# Fitting a helical minibinder to a DUF2318 domain

A histidine on one of the target's strands lies at the heart of this site, with cysteine-bearing loops nearby. The target is a bacterial DUF2318 domain-containing protein, and the binder is a 71-residue minibinder. Every structure and binding outcome here is predicted by computation, and none is measured.

Target sequence: MNASGNNPASTPVATNPAPDGTEARDVRIALSELSSTAKFFDYKLSDNKPVRFFVIKSSDGVYRAALDACDTCYHAKKGYHQQGDDMICNNCGLHFHSSQINEVHGGCNPVSLPRTIDGNQLVIKASELETRGRYF

Starting binder: SELKMTEEEMDELIREFEEQLPEVKSAIEFLRLLRDFLEERLDPGSEDYHALNASIQIKFGDMVEEYGLEQ

Folding the sequences together gives this model.
Amino acid sequence: MNASGNNPASTPVATNPAPDGTEARDVRIALSELSSTAKFFDYKLSDNKPVRFFVIKSSDGVYRAALDACDTCYHAKKGYHQQGDDMICNNCGLHFHSSQINEVHGGCNPVSLPRTIDGNQLVIKASELETRGRYF
Amino acid sequence: SELKMTEEEMDELIREFEEQLPEVKSAIEFLRLLRDFLEERLDPGSEDYHALNASIQIKFGDMVEEYGLEQ
């Protein structure tokens, strides 16, 4: 069971109909749902493994996405919480500025989750989540 | 408007931190030592904090990998 601090998860909206009924799908999140407050999501991989990620609009106006995990602390299964513009690892206590997400990698930085903007939606490919299951 | 350390001041702090590394025995011990080091000297949330944290993790990342993932 993956436990995160006090950050409740949202279920991502799956907008592509899956012809075979599998749970692995691209994630589409309306930009209107996103803000400077991180929003956390649960996602179930094709093998039913739960993955947790978050999305935030950093102060530079960029929509950013990362796993609720890092390379060093993922075994503790504690994730991150937010204080101001920082994400704070619940295991090691280090602060990571939200504008560094997707830019600075490794250590206890939140693992980058590639994303694109398609019209008014942030899009995360299912394949990017499928390849990052080892952190859970 | 945030204060910035000079590069010389940054390098001195990195050397000071490096002196503590022979005592470190695990990746989580490294990270908690780094947290304490940064918070004793810099305001969490400052640009200097984020820059030094990133520089130290980049500079010593290979060493952290060698410690493995002991809890």

The histidine is the target's His95. The binder's helix 3 meets this strand and the target's loop around Cys108, while helix 2 lies across the target's Asn91, Cys92 and Leu94. Substitutions always refer to the binder. Each variant is built on, and compared with, the best design so far, called the current lead.

## Helix 3 and its surroundings

What do E18R in helix 1 and I58Q in helix 3 do together?

Result: The pair is predicted to strengthen binding, and this variant becomes the current lead. Neither position holds a steady contact with the target before or after. One substitution reverses a charge and the other makes a hydrophobic position polar, but the contacts do not explain the gain.

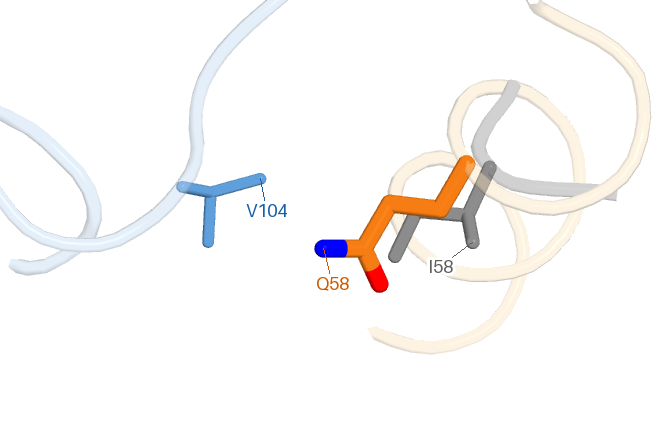
The I58Q substitution beside target Val104, with the old side chain gray, the new one orange and target residues blue, as in the other close-ups. Each close-up shows one of several predicted models, with close polar atoms joined by dashes; the description keeps to bonds found in a majority of the models.

How does N53W, in helix 3, fare?

Result: It comes out far behind in the prediction. The binder's Asn53 hydrogen-bonds to the backbone of target His95, whereas the tryptophan variant has no reliable placement on the target. A small amide suits an exposed strand edge, and the bulky indole probably both breaks that bond and crowds the strand.

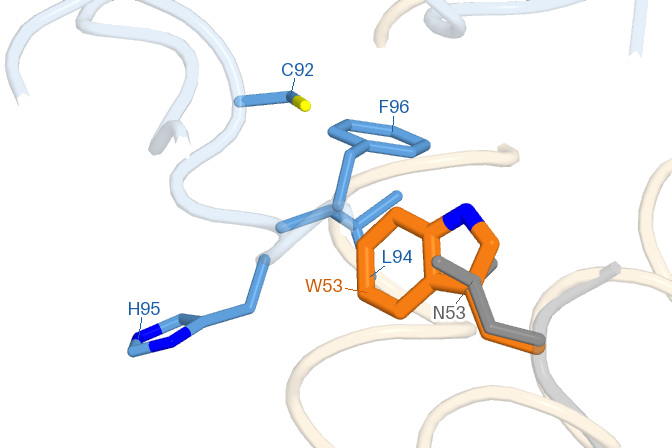
N53W laid onto the earlier design's pose, with target Cys92, Leu94, His95 and Phe96.

## Helix 2 and the Cys92 loop

What follows from I28V and R35I in helix 2, plus Q71S at the binder's C-terminus?

Result: The variant is a much poorer predicted binder, and its position on the target is uncertain. In the lead, Ile28 rests against target Cys92, and Arg35 bonds to that cysteine's backbone while lying along target Gly93 and Leu94. Gln71 has no stable contact. An isoleucine side chain cannot replace arginine's hydrogen bond, which is a plausible cause, though the three substitutions cannot be separated.

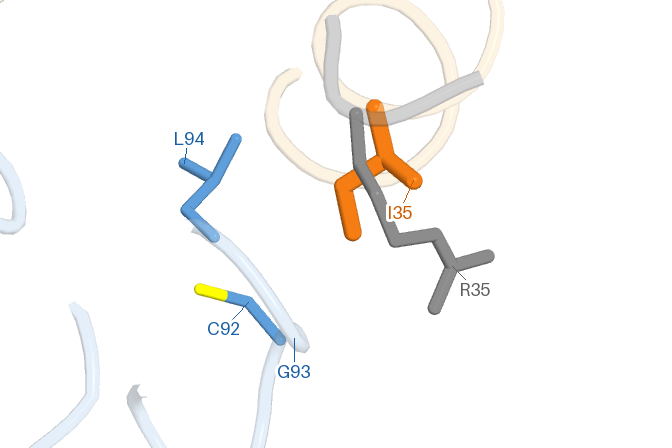
R35I with target Cys92, Gly93 and Leu94.

What about I28L in helix 2 with Y49K in helix 3?

Result: These are predicted to destabilize the complex severely, leaving no dependable binding mode. Leucine changes the branching of the side chain that touches target Cys92. Lysine removes the binder's Tyr49, which both leans on target His95 and hydrogen-bonds to its backbone. Losing that dual role looks the larger disturbance, but either substitution could contribute.

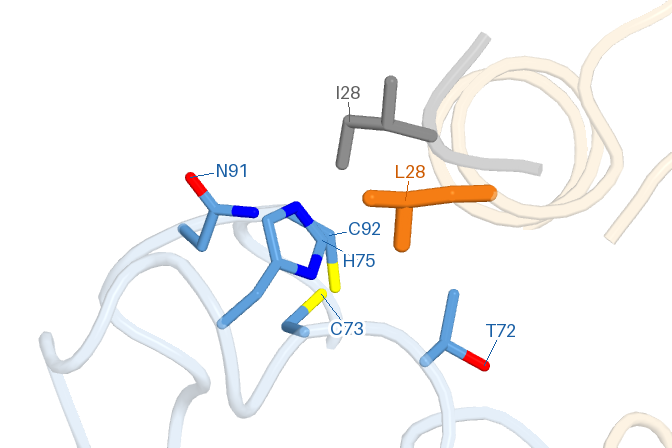
I28L overlaid on the earlier design's pose, with target Thr72, Cys73, His75, Asn91 and Cys92.

How does the complex respond to L34Y in helix 2?

Result: L34Y comes out ahead in the prediction and joins the current lead. Tyrosine keeps the contact that leucine makes with target Leu94. Elsewhere, the binder's Arg32 now touches target Cys92, Ala54 meets target Val104, and Gln57 meets target Phe96, while Leu31 loses touch with target Cys108. The larger ring may adjust how both helices settle on the site.

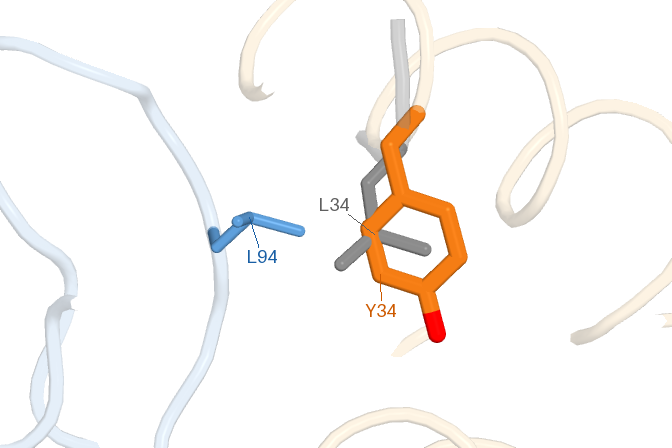
L34Y next to target Leu94.

Does R32K, in helix 2, make a difference?

Result: Predicted binding is essentially unchanged, so the lead keeps Arg32. Arginine hydrogen-bonds to target Asn91, including its backbone, and touches target Cys92, but it also sits near the like charge of target Lys78. Lysine retains only the Cys92 contact, and the binder's Ile28 slips off both Asn91 and Cys92. Relief from charge repulsion may offset these losses.

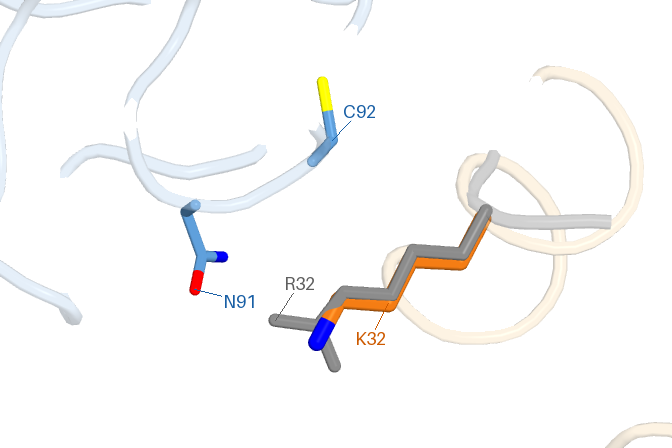
R32K with target Asn91 and Cys92.

What happens with I28N and R32L in helix 2, together with Q57Y in helix 3?

Result: The variant is far inferior by the score, and no trustworthy pose emerges. Asparagine puts a polar group where Ile28 covers target Asn91 and Cys92, and leucine cannot make Arg32's bonds to Asn91. Tyrosine replaces Gln57, which touches target Phe96 and bonds to the backbone of target Gly107 and Cys108. With both helices altered, no one substitution can be blamed.

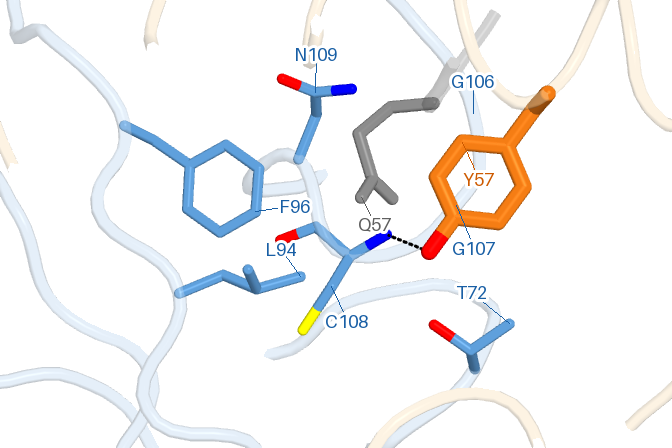
Q57Y among target Thr72, Leu94, Phe96, Gly106, Gly107, Cys108 and Asn109.

Where do L31R and E39D in helix 2, with Y49I in helix 3, leave the design?

Result: They are predicted to weaken binding greatly, and the binder cannot be placed with confidence. The lead's Leu31 nestles against target Thr72, Cys92 and Leu94, an uncharged patch that may accommodate arginine poorly. Glu39 only grazes target Gly93 and His95. Isoleucine lacks the ring and hydroxyl that Tyr49 offers target His95, giving a second possible cause.

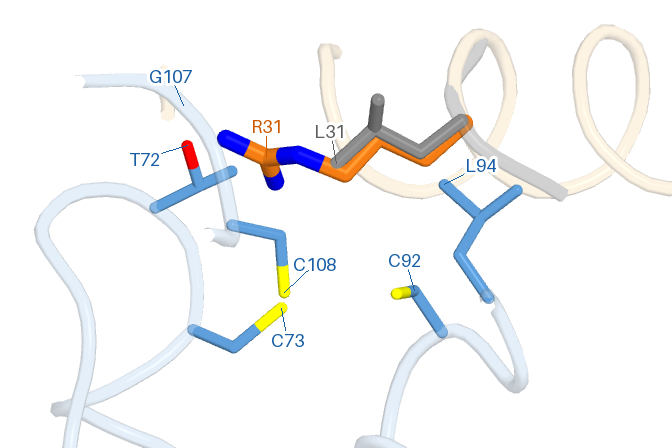
L31R superposed on the earlier design's pose, with target Thr72, Cys73, Cys92, Leu94, Gly107 and Cys108.

## Helix 3 and the Gly107 loop

What is the effect of R18E in helix 1, E23G in the following loop and F60H in helix 3?

Result: This variant falls far behind in the prediction, with no convincing docked arrangement. Of the three residues replaced, only Phe60 steadily touches the target, at Thr72 and Gly107. The smaller, more polar histidine may cover that surface less well. Undoing E18R or loosening the binder's loop with glycine could also matter.

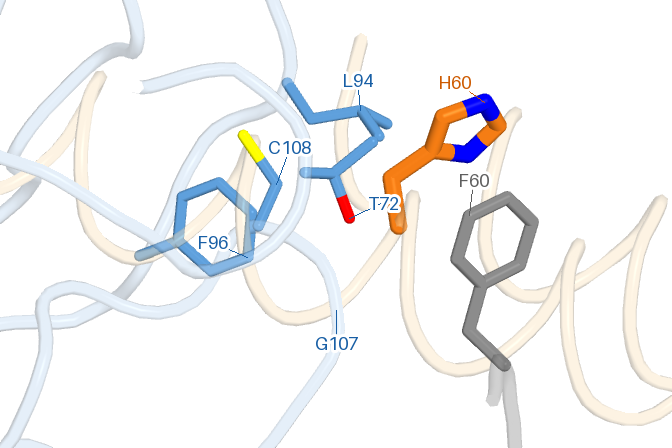
F60H placed on the earlier design's pose, with target Thr72, Leu94, Phe96, Gly107 and Cys108.

How do P44Q, in the loop before helix 3, and H50Y and Q57L, within that helix, perform?

Result: Together they make a far poorer predicted binder whose pose is unresolved. In the lead, Pro44 sits against target His95. The binder's His50 bonds to target Asp86, touches target His97 and has a backbone hydrogen bond with target Gln100. Gln57 grips the target's Gly107 loop. Any of these could be disturbed.

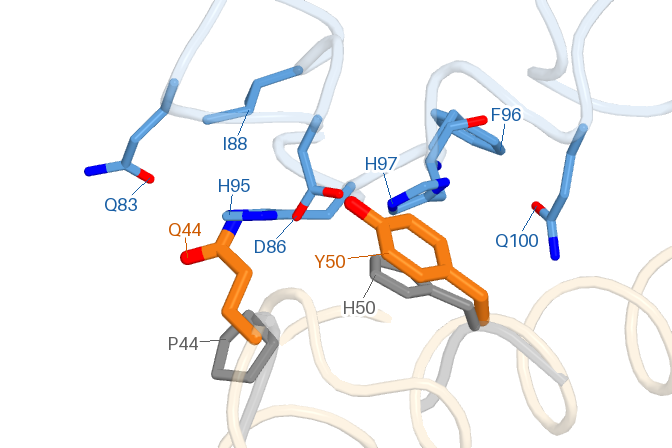
H50Y and P44Q laid onto the earlier design's pose, with target Gln83, Asp86, Ile88, His95, Phe96, His97 and Gln100.

What does Q57L do alone?

Result: It is predicted to destabilize the complex sharply, again without a credible pose. The binder's Gln57 lies against target Phe96, shares a backbone-to-backbone hydrogen bond with target Gly107 and bonds to the backbone of target Cys108. Leucine has similar bulk but no amide, so it probably leaves the loop's polar groups unsatisfied. This substitution alone could account for the previous result.

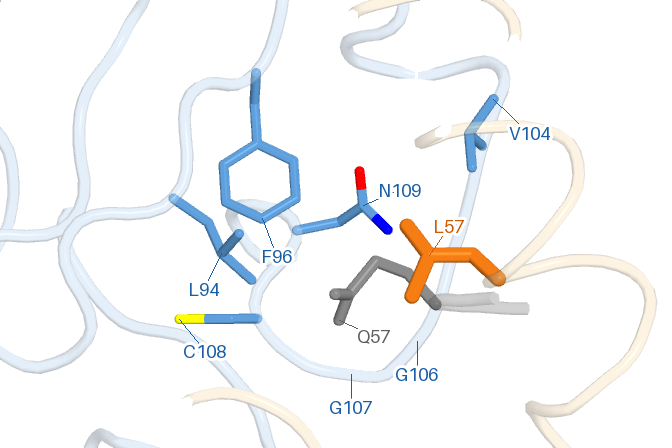
Q57L with target Leu94, Phe96, Val104, Gly106, Gly107, Cys108 and Asn109.

And Q57S at the same position?

Result: Serine is also inferior by the score, though less severely than leucine. It hydrogen-bonds to target Asn109 but gives up the contacts with target Phe96, Gly107 and Cys108. The binder's Gln58, which rests on target Val104 in the lead, loses that contact too. Position 57 seems to need both polarity and glutamine's reach.

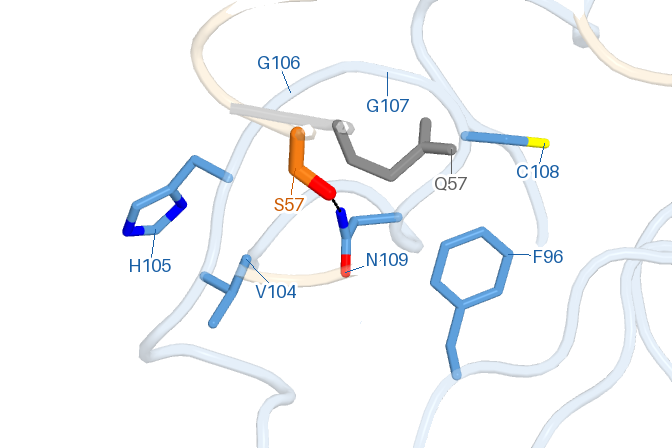
Q57S with target Phe96, Val104, His105, Gly106, Gly107, Cys108 and Asn109.

## The His97 end of the strand and the interface rim

What comes of G45S, in the loop before helix 3, with H50R and I56F in that helix?

Result: The combination is predicted to stabilize the complex, and all three substitutions enter the current lead. Arg50 keeps the contact with target His97 and the backbone bond with target Gln100, but not histidine's bond to target Asp86. Gly45 just brushes Asp86, while Ser45 and either residue at position 56 have no lasting target contact. The binder's Arg32 also loses its contact with target Cys92. These contacts do not explain the gain, which might arise within the binder itself.

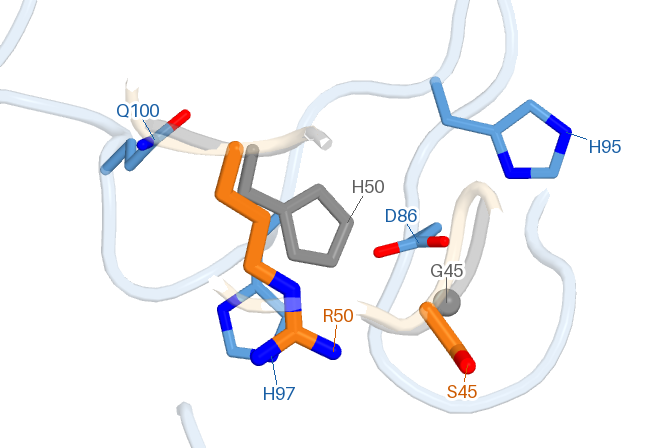
H50R and G45S with target Asp86, His95, His97 and Gln100.

How does K59R, in helix 3, compare?

Result: It comes out about level in the prediction and is not kept. Neither side chain engages the target steadily, and both are positive, so the target probably sees little difference.

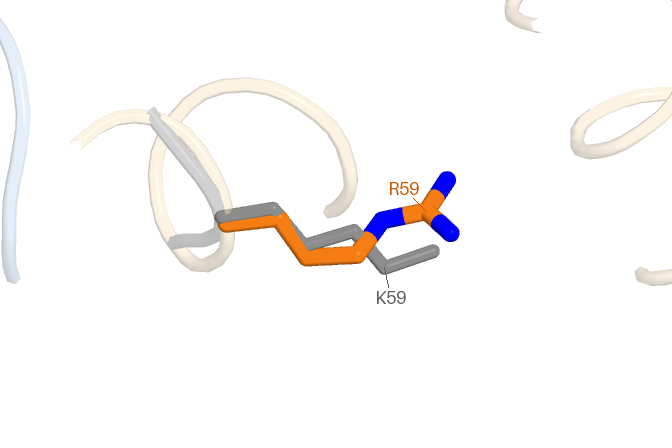
K59R, with no target residue close enough to be drawn.

## The surface around Thr72 and Cys92

What do E23D and V24G, in the loop before helix 2, do alongside I28V?

Result: They are predicted to weaken binding. The shorter Val28 still touches target Cys92 but no longer reaches target Asn91. The binder's Arg32 regains contact with Cys92 and Arg50 adds a hydrogen bond to target His97, without making up the deficit. The loop positions stay clear of the target, although glycine's flexibility may share responsibility.

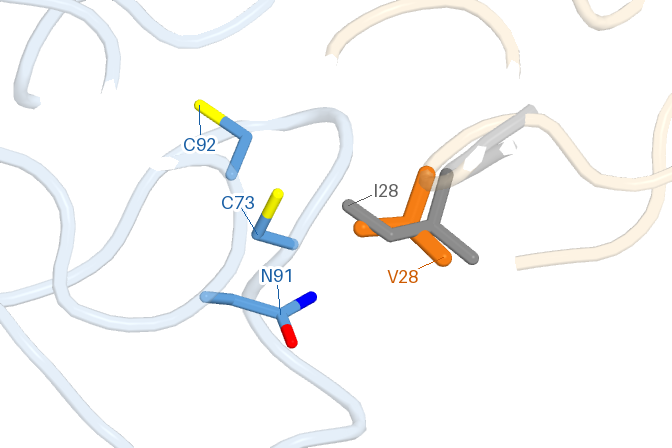
I28V with target Cys73, Asn91 and Cys92.

How do R32T in helix 2 and Y49N and Q58N in helix 3 turn out?

Result: The variant trails far behind in the prediction and finds no well-defined seat. All three side chains shrink, putting at risk Arg32's bonds to target Asn91, Tyr49's hold on target His95 and Gln58's contact with target Val104. Since R32K loses the Asn91 bonds at no net predicted cost, Tyr49 is a stronger suspect, though it is not isolated.

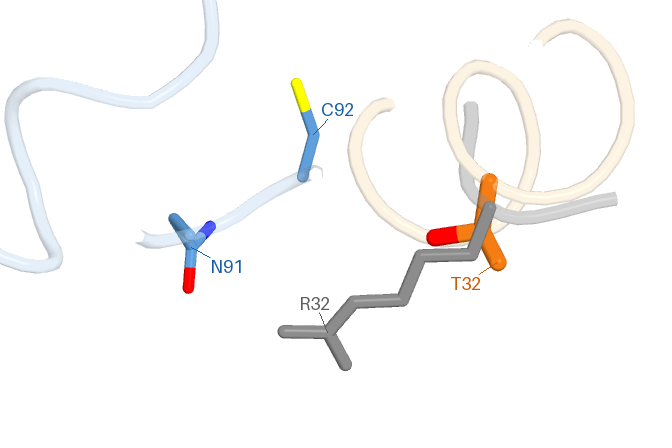
R32T with target Asn91 and Cys92.

What changes with L31Q in helix 2 and M63Y in helix 3?

Result: The pair is roughly equal to the lead by the score and is not carried forward. Leu31 touches target Thr72 and Cys92, whereas Gln31 touches Thr72 and target Leu94 and hydrogen-bonds to Thr72. The binder's Phe60 loses its Thr72 contact, and position 63 has no persistent contact either way. The new bond may compensate for lost nonpolar packing.

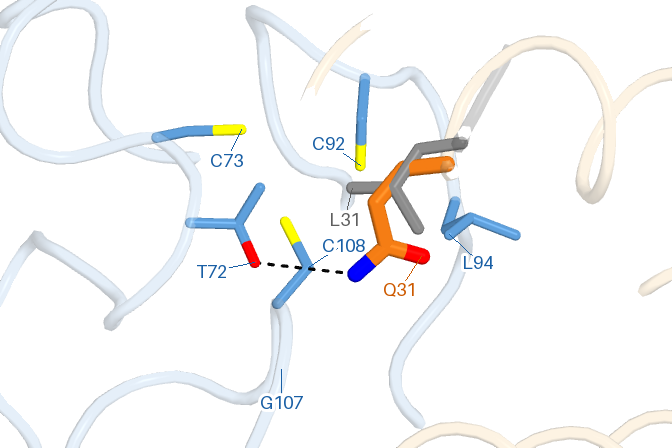
L31Q with target Thr72, Cys73, Cys92, Leu94, Gly107 and Cys108.

What about R35K in helix 2 with F60I in helix 3?

Result: This is a poorer predicted binder. Lys35 still lies along target Gly93 and Leu94 but lacks arginine's bond to the backbone of target Cys92. Ile60 keeps target Thr72 and loses target Gly107. Each substitution preserves general character while dropping a specific contact, and either could explain the decline.

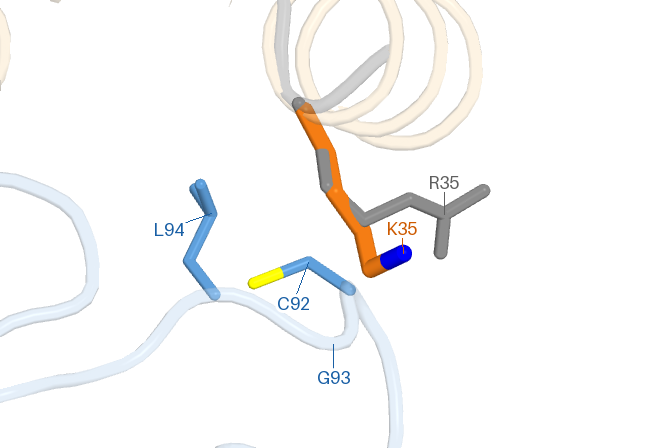
R35K with target Cys92, Gly93 and Leu94.

## What this target asks of a binder

The best design carries E18R, L34Y, G45S, H50R, I56F and I58Q. It comes out far ahead of the start in the prediction, with a confidently modelled interface.

Final binder: SELKMTEEEMDELIREFREQLPEVKSAIEFLRLYRDFLEERLDPSSEDYRALNASFQQKFGDMVEEYGLEQ

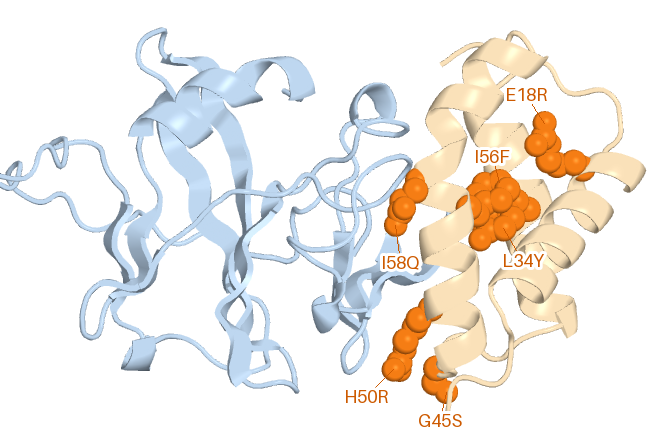
The whole final complex, with the target pale blue, the binder pale orange and side chains that differ from the start as orange spheres.

The predictions favor polar side chains that reach the target's exposed backbone. The clearest cases are the binder's Asn53, bonding to target His95, and Gln57, bonding to target Cys108. Tyr49 at target His95 and Arg35 at target Cys92 appear to serve the same purpose, although both are changed only in combinations.

Around these bonds, the predictions favor close packing. Tyrosine outperforms leucine at binder position 34, against target Leu94. On less direct evidence, Ile28 suits target Asn91 and Cys92, and Phe60 suits target Thr72 and Gly107. There is more latitude at position 31 (leucine or glutamine), position 32 (arginine or lysine) and position 50 (histidine or arginine).

The predictions argue against a bulky ring at position 53 and a hydrophobic or short side chain at position 57. They also suggest caution about replacing Tyr49 or Arg35, shrinking Phe60, or putting arginine at position 31 or glycine in the loop before helix 2.